# Substitutions in a nanobody against a SnoaL-like domain-containing protein

The most distinctive residue of this site is a phenylalanine exposed on a helix, a greasy ring with charged side chains on either side. The target is a SnoaL-like domain-containing protein from Mycobacteriaceae, and the binder is a nanobody. All structures and binding outcomes described here come from computation; none has been measured in a laboratory.

Target sequence: MLILEGPADGADIVTDVMGRWKAGVDFHRPEQVAALFTEDALFQGLHPDPTRGTAAIIDYYAGQPQDLWAEFALLTCRRYTAGMIVGYLAVDFHAGTRSVTSTHLTVVLVHGSTGWHIAHYHVSLIP

Starting nanobody sequence: QVQLQESGGGLVQAGGSLRLSCAASERVGRIQVAGWFRQAPGREREFLAQIFFGDGDTYYAESVKDRTTISRDNAKNTVYLEMNNLNADDTGIYFCAAIAIKLTNKFSDKRYWGQGTQVTVSS

Folding the sequences together gives this model.
């Protein structure tokens, strides 16, 4: 008997969380973006030094241009446990119509009492 | 052609209510999240409310949450804003904004802004 393989486990969860992330980015809502993260999340933007916690995430997104917006595509994801999913995405960051920065993003999602949150965020530039 | 169409603006008496709607054309695709902003002359654009069309989850700006309701109609691809107990500080241009996905391509979700509708509160 052939077993049909379904889509990547956790893809809907990653897409939902990242869709909410995009809503916060596109509408310049730093507190809304930070609320998607765990309180002690590890966060690395396009700077080499990572940061910890939601206050640093708020500061990071507050410093972005008001006309920043993002497009993403889920490349793959892997569910390691019932409460842990790793997502790998392509993300294009647009500064209005002036420029596009193409990146790869890794997120680690964990399931807590209030749902799925990002515990680790690491973006790298695509040269 | 207009991608997001606001309606319901105009002159409102102080103490009254505004009721705005914003419909997305079929070309925009299905709204995933929509929100309302406003801008008074000489001021920065201010977030008011946002709603996720999937589960109806909402966010409100603290300054208006006690008198503001955002709602959606998935079948009409439309978001609504009701705000009560208006005063002169509520005068401005009200914009809807949405992120929407075309029916056949989930990687094409785009950010859209309406052109805005004027609301003027008189005493």
């Amino acid at each position: 008997m052939l077993i049909l393989e379904g889509p990547a486990d956790g893809a809907d969860i990653v897409t939902d969380v990242m869709g909410r992330w995009k809503a916060g980015v596109d509408f310049h809502r730093p507190e809304q973006v930070a609320a998607l993260f765990t309180e002690d999340a590890l966060f690395q933007g396009l700077h080499p030094d990572p940061t910890r916690g939601t206050a640093a995430i708020i500061d990071y997104y507050a410093g972005q241009p008001q006309d920043l917006w993002a497009e993403f595509a889920l490349l793959t994801c892997r569910r390691y446990t019932a409460g842990m999913i790793v997502g790998y995405l392509a993300v294009d960051f647009h500064a209005g119509t002036r420029s596009v920065t193409s990146t790869h993003l890794t997120v680690v999602l964990v399931h807590g009492s209030t749902g799925w949150h990002i515990a680790h965020y690491h973006v790298s530039l695509i040269p | 052609q207009v991608q997001l169409q606001e309606s319901g603006g105009g002159l409102v008496q102080a103490g009254g209510s505004l009721r705005l709607s914003c419909a997305a054309s079929e070309r925009v695709g299905r709204i995933q999240v929509a929100g309302w902003f406003r801008q008074a002359p000489g001021r920065e654009r201010e977030f008011l409310a946002q709603i996720f069309f999937g589960d109806g989850d909402t966010y409100y700006a603290e300054s208006v949450k006690d008198r503001t309701t955002i709602s959606r109609d998935n079948a009409k691809n439309t978001v609504y804003l009701e705000m009560n107990n208006l005063n002169a500080d509520d005068t401005g241009i009200y914009f809807c904004a949405a992120i929407a996905i075309k029916l056949t391509n989930k990687f094409s979700d785009k950010r859209y802004w309406g052109q805005g509708t004027q609301v003027t509160v008189s005493s």

Numbering runs sequentially along each chain, so nanobody positions may differ from antibody numbering schemes.

The exposed ring is target Phe27. In the starting model, nanobody Phe37, Gln50, Ala97 and Ile99 all rest against it. Around it, the target's helices present Arg20, Lys22, Ala23 and Asp26, and a neighbouring strand presents Glu71, Phe72, Ala73 and Leu74. Nanobody Asp55 and Asp57, in CDR2, form salt bridges with target Arg20, while CDR3 reaches towards the strand. Each design below is compared with the baseline, the best design up to that point.

## 1. Phe52 in CDR2

With methionine in place of Phe52, the modelled interaction gets much weaker, and the baseline stays as it is. Phe52 lies against target Arg20 and Ala23. The methionine variant yields no reliable predicted pose, so its contacts cannot be read and do not explain the drop. Methionine is also hydrophobic, but it lacks the aromatic ring.

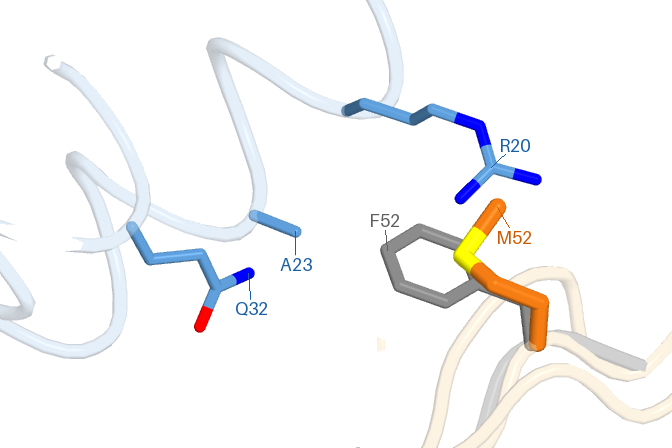
Close-up of methionine (orange) in place of Phe52 (gray), laid onto the earlier design's pose, with target Arg20, Ala23 and Gln32 in blue. Dashes in these pictures mark polar contacts in a single prediction; the text counts only contacts that most of the models share.

## 2. Phe107 in CDR3

The second design carries tryptophan in place of Phe107. Its modelled interaction gets stronger, and it becomes the baseline. Phe107 touches only target Ala73. Tryptophan covers more of the strand region, meeting Glu71, Phe72, Ala73, Ala90, Val91 and Asp92. A likely reason is size: the larger aromatic side chain covers more of the target's surface.

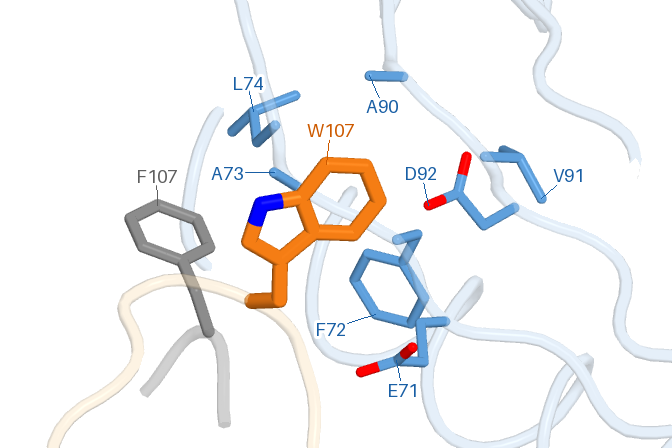
Close-up of tryptophan in place of Phe107, with target Glu71, Phe72, Ala73, Leu74, Ala90, Val91 and Asp92.

## 3. Asp109 in CDR3

Methionine in place of Asp109 makes the modelled interaction much stronger, and this design is the new baseline. Asp109 contributes a hydrogen bond from its backbone to target Lys22. Methionine instead lies against Thr15, Gly19 and Phe72, which probably suits a hydrophobic side chain better than a charged one.

The whole pose also shifts, so the gain may not belong to this side chain alone. Trp107 now reaches target Ala11 and Asp12 and pairs backbone to backbone with Leu74. Meanwhile Phe52 leaves Ala23, Asp57 loses its salt bridge with Arg20, and Ile99 leaves Asp26.

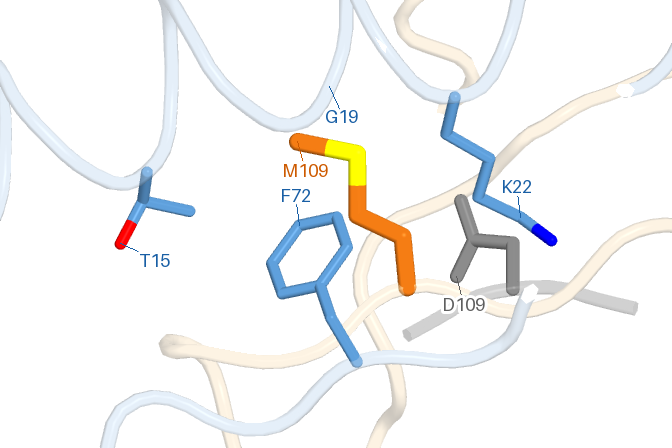
Close-up of methionine in place of Asp109, with target Thr15, Gly19, Lys22 and Phe72.

## 4. Lys110 in CDR3

Aspartate in place of Lys110 leaves the modelled interaction about where it was, and the baseline is kept. In the current pose Lys110 only grazes target Lys22 and Glu71. Aspartate puts a negative charge near Glu71, which is also negative. That should be unfavourable, yet the prediction hardly responds, perhaps because this position makes so little contact.

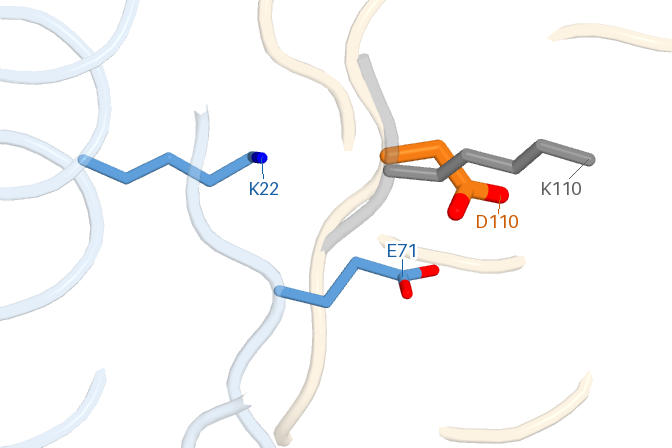
Close-up of aspartate in place of Lys110, with target Lys22 and Glu71.

## 5. Ser108 in CDR3

With alanine in place of Ser108, the modelled interaction is essentially unchanged, and the baseline remains. The serine side chain hydrogen-bonds to the backbone of target Phe72 and rests on Ala73. Alanine cannot make that hydrogen bond but keeps the contact with Ala73. The bond therefore seems to add little to the prediction.

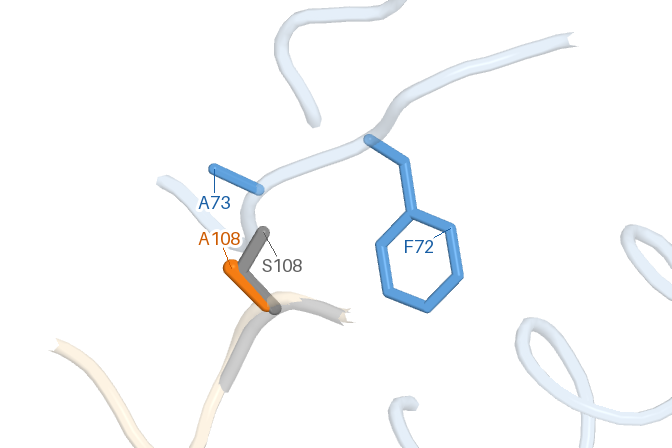
Close-up of alanine in place of Ser108, with target Phe72 and Ala73.

## 6. Ala34 in CDR1

Methionine in place of Ala34 brings no real change in the modelled interaction, so the baseline carries on. Neither side chain has a steady contact with the target. Small rearrangements appear elsewhere: Phe52 touches target Ala23 again and Asp57 regains its salt bridge with Arg20, while Val33 leaves Ala23. Together they make no clear difference.

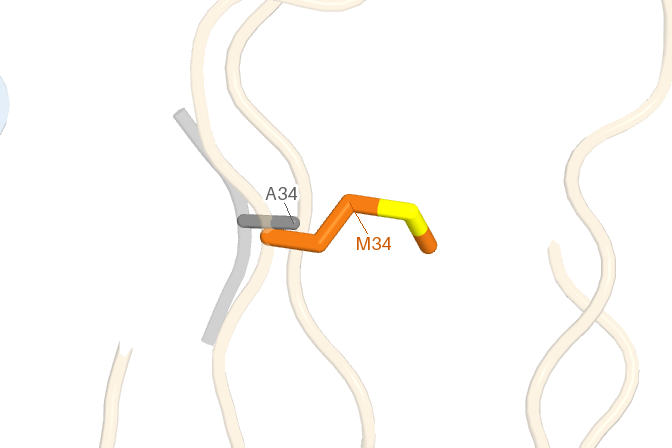
Close-up of methionine in place of Ala34, where no target residue is close enough to be drawn.

## 7. Phe52 in CDR2, again

This design has aspartate in place of Phe52, and its modelled interaction is on a par with the baseline, which stays. Phe52 now rests on target Arg20 alone. Aspartate hardly reaches that arginine, and neighbouring Asp55 loses its salt bridge with it.

Opposite charges might be expected to help here, but the model shows no new salt bridge. The level result also means that the drop seen with methionine, on an earlier baseline, cannot be put down simply to losing the ring.

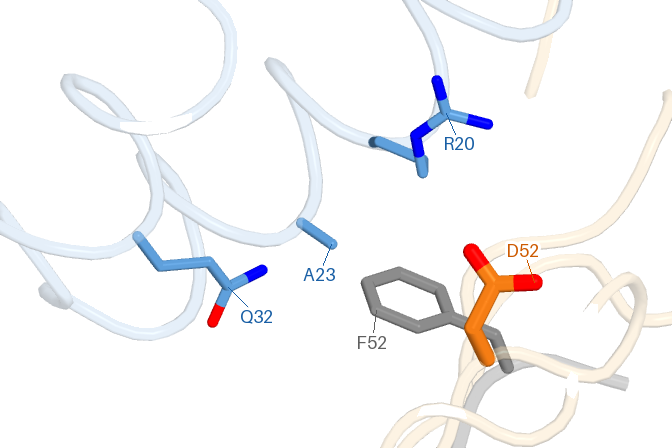
Close-up of aspartate in place of Phe52, with target Arg20, Ala23 and Gln32.

## 8. Ile99 in CDR3

Histidine in place of Ile99 makes the modelled interaction weaker, and the baseline is retained. Isoleucine sits against target Lys22, Ala23 and Phe27. Histidine keeps all three contacts and adds packing and a hydrogen bond with Asp26.

The side chain itself thus gains contacts while the design loses ground. One plausible reason is that a polar ring suits the surface around Phe27 less well than a purely hydrophobic side chain. Losses elsewhere may also count: Ser108 gives up its hydrogen bond to the Phe72 backbone, Met109 leaves Thr15, and Arg111 leaves Asp26.

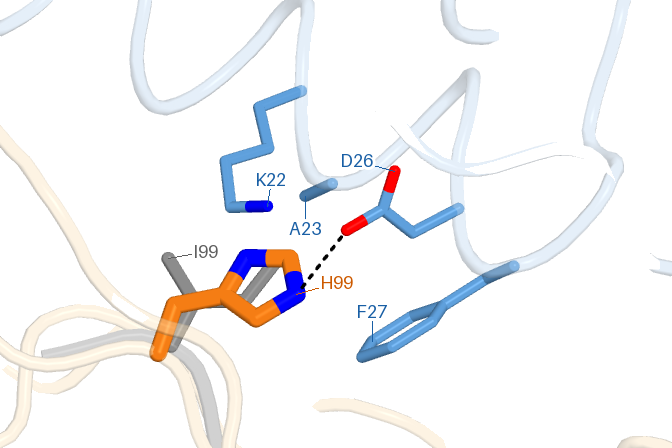
Close-up of histidine in place of Ile99, with target Lys22, Ala23, Asp26 and Phe27.

## 9. Ser108 in CDR3, with threonine

With threonine in place of Ser108, the modelled interaction becomes much weaker, and the baseline is unchanged. Threonine still rests on target Ala73 but loses the hydrogen bond to the Phe72 backbone. Alanine loses the same bond at no cost, so that loss alone is not a sufficient explanation. Threonine's extra bulk may be the problem. A new salt bridge between nanobody Lys106 and target Asp12 does not make up for it.

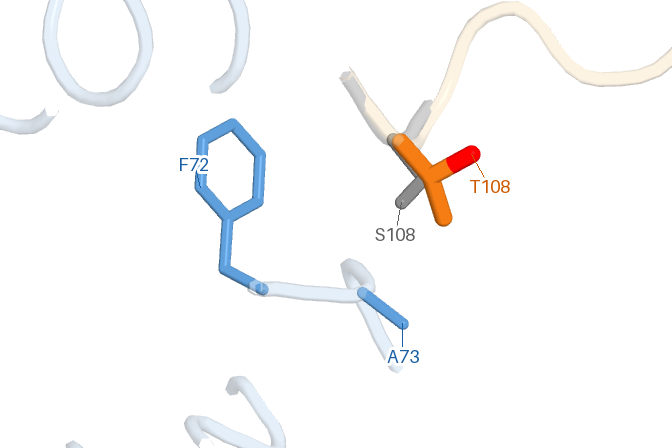
Close-up of threonine in place of Ser108, with target Phe72 and Ala73.

## 10. Lys106 in CDR3

Arginine in place of Lys106 gives a modelled interaction about equal to the baseline, which is kept. Lysine only skims target Thr15, whereas arginine forms a salt bridge with Asp12. The charges are well matched, but the added contact brings no predicted benefit.

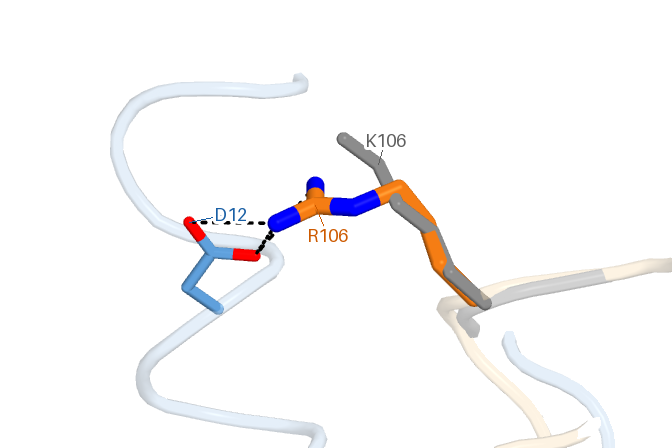
Close-up of arginine in place of Lys106, with target Asp12.

## 11. Ser108 in CDR3, with proline

Proline in place of Ser108 leaves the modelled interaction weaker, and the baseline stands. Like alanine and threonine, proline keeps the contact with target Ala73 and loses the hydrogen bond to the Phe72 backbone.

Here neighbouring Trp107 moves as well. It gives up Ala11, Asp12 and its backbone pairing with Leu74, and turns to Glu71, Phe72 and Ala73. Proline's rigid ring may disturb the loop, which would fit the displaced tryptophan.

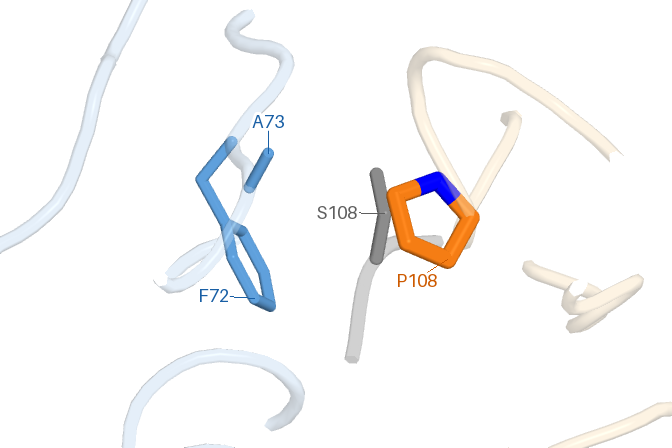
Close-up of proline in place of Ser108, with target Phe72 and Ala73.

## 12. Tyr59 in CDR2

Phenylalanine in place of Tyr59 makes no meaningful difference to the modelled interaction, and the baseline continues. Both side chains lie against target Gln32. Only the hydroxyl group is removed, and the prediction suggests it is not needed.

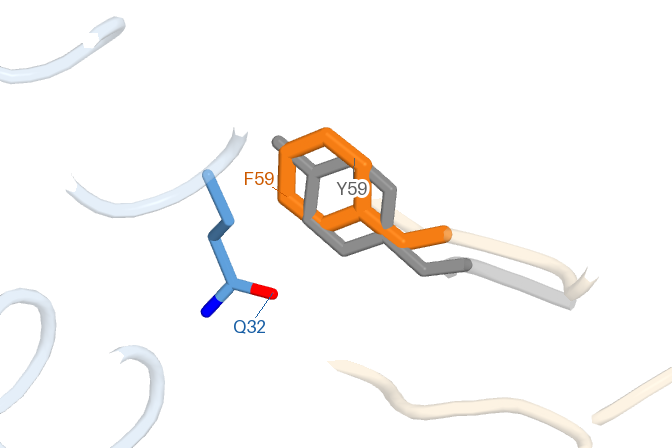
Close-up of phenylalanine in place of Tyr59, with target Gln32.

## 13. Gln32 in CDR1

The design with phenylalanine in place of the nanobody's own Gln32 has a stronger modelled interaction and becomes the baseline. Gln32 has no steady contact with the target. Phenylalanine settles on target Asp16, Gly19 and Arg20, so an idle position now covers part of the helix, which probably accounts for some of the gain.

Other contacts change too. Phe52 returns to Ala23, Asp57 regains its salt bridge with Arg20, and Trp107 reaches Thr15, while Val33 leaves Ala23 and Met109 leaves Thr15.

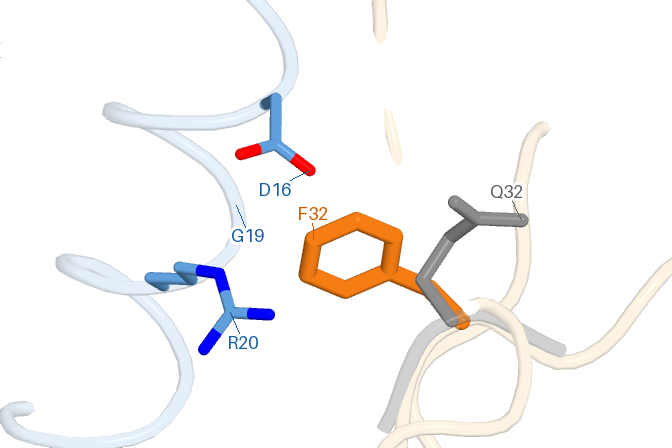
Close-up of phenylalanine in place of nanobody Gln32, with target Asp16, Gly19 and Arg20.

## 14. Tyr59 in CDR2, with glutamine

Glutamine in place of Tyr59 keeps the modelled interaction level with the baseline, which does not change. Glutamine still rests on target Gln32, as tyrosine and phenylalanine do. Val33 gains contact with Phe27, and Asp57 loses its salt bridge with Arg20. This position appears tolerant, with or without an aromatic ring.

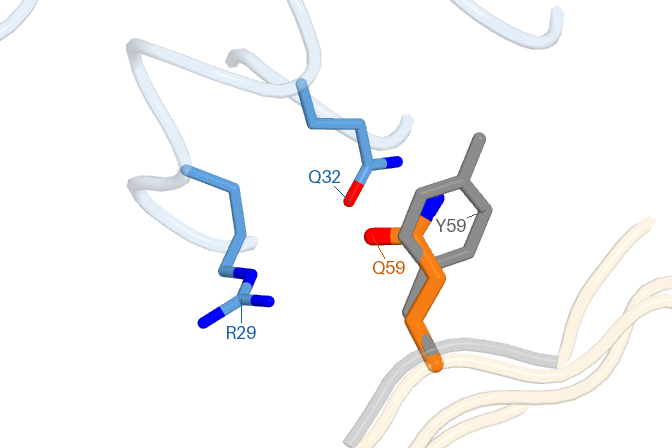
Close-up of glutamine in place of Tyr59, with target Arg29 and Gln32.

## 15. Arg111 in CDR3

Tryptophan in place of Arg111 makes the modelled interaction much weaker, so the baseline is kept. Arginine lies against target Asp26 and Trp69. Tryptophan leaves Trp69, packs on Asp26 and Phe27, and hydrogen-bonds to Asp26.

Ala97 and Ile99 lose their contacts with Phe27, and Met109 leaves Lys22. The bulky newcomer may be crowding them out. The loss of a positive charge beside Asp26 could also contribute.

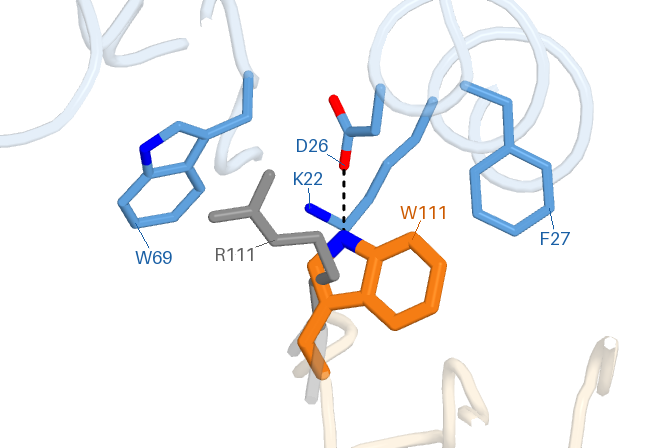
Close-up of tryptophan in place of Arg111, with target Lys22, Asp26, Phe27 and Trp69.

## 16. Lys106 in CDR3, on the newer baseline

Arginine in place of Lys106, now alongside Phe32, again leaves the modelled interaction about the same, and the baseline is not replaced. The salt bridge with target Asp12 forms as before, while Trp107 loses its contact with Thr15. Two different baselines thus give the same neutral result.

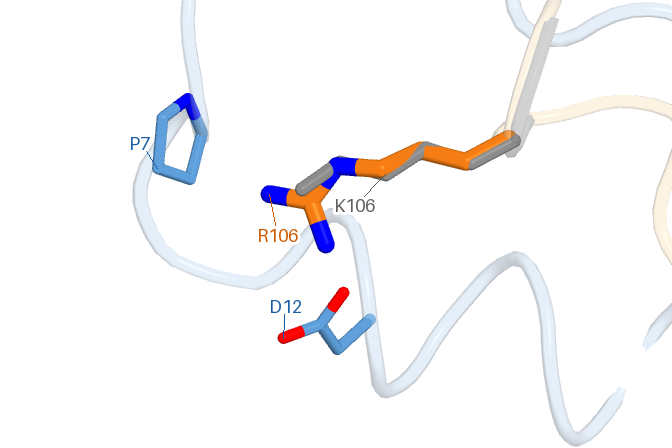
Close-up of arginine in place of Lys106 on the newer baseline, with target Pro7 and Asp12.

## The best design

The best design overall is the baseline from section 13. It combines phenylalanine at position 32, tryptophan at 107 and methionine at 109, and its predicted interaction is much stronger than that of the starting nanobody.

Final nanobody sequence: QVQLQESGGGLVQAGGSLRLSCAASERVGRIFVAGWFRQAPGREREFLAQIFFGDGDTYYAESVKDRTTISRDNAKNTVYLEMNNLNADDTGIYFCAAIAIKLTNKWSMKRYWGQGTQVTVSS

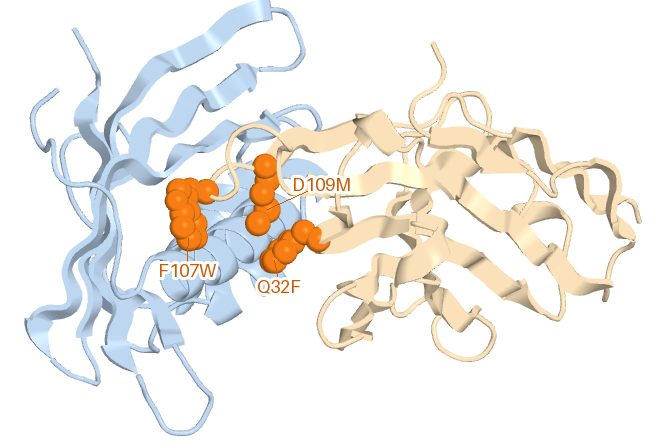
The whole final complex, with the target in pale blue, the nanobody in pale orange, and the side chains that differ from the start shown as orange spheres.

## What this target wants from a binder

The predictions favor broad, mostly hydrophobic cover over the helix and the neighbouring strand. At CDR3 position 107, a large aromatic side chain is preferred, with tryptophan ahead of phenylalanine. At 109, hydrophobic methionine is favored over aspartate, though the accompanying shift in pose clouds the reason. At CDR1 position 32, phenylalanine puts a previously idle position to work on target Asp16, Gly19 and Arg20.

Around target Phe27, isoleucine at 99 is a better choice than histidine, even though histidine makes more contacts. Arginine at 111, between target Asp26 and Trp69, is best kept; tryptophan there is predicted to be costly. Position 108 should stay small: serine and alanine perform alike, while threonine and proline weaken the prediction.

Other positions leave more freedom. Position 59 accepts tyrosine, phenylalanine or glutamine, and changes at 34, 106 and 110 have little effect. Position 52 is uncertain, since methionine fares badly on one baseline and aspartate is neutral on a later one.

The main thing to avoid is judging a substitution by its new polar contacts alone. The added salt bridge from arginine at 106 and the hydrogen bonds from histidine at 99 and tryptophan at 111 bring no predicted gain. What the predictions reward is wider hydrophobic contact that leaves the rest of CDR3 in place.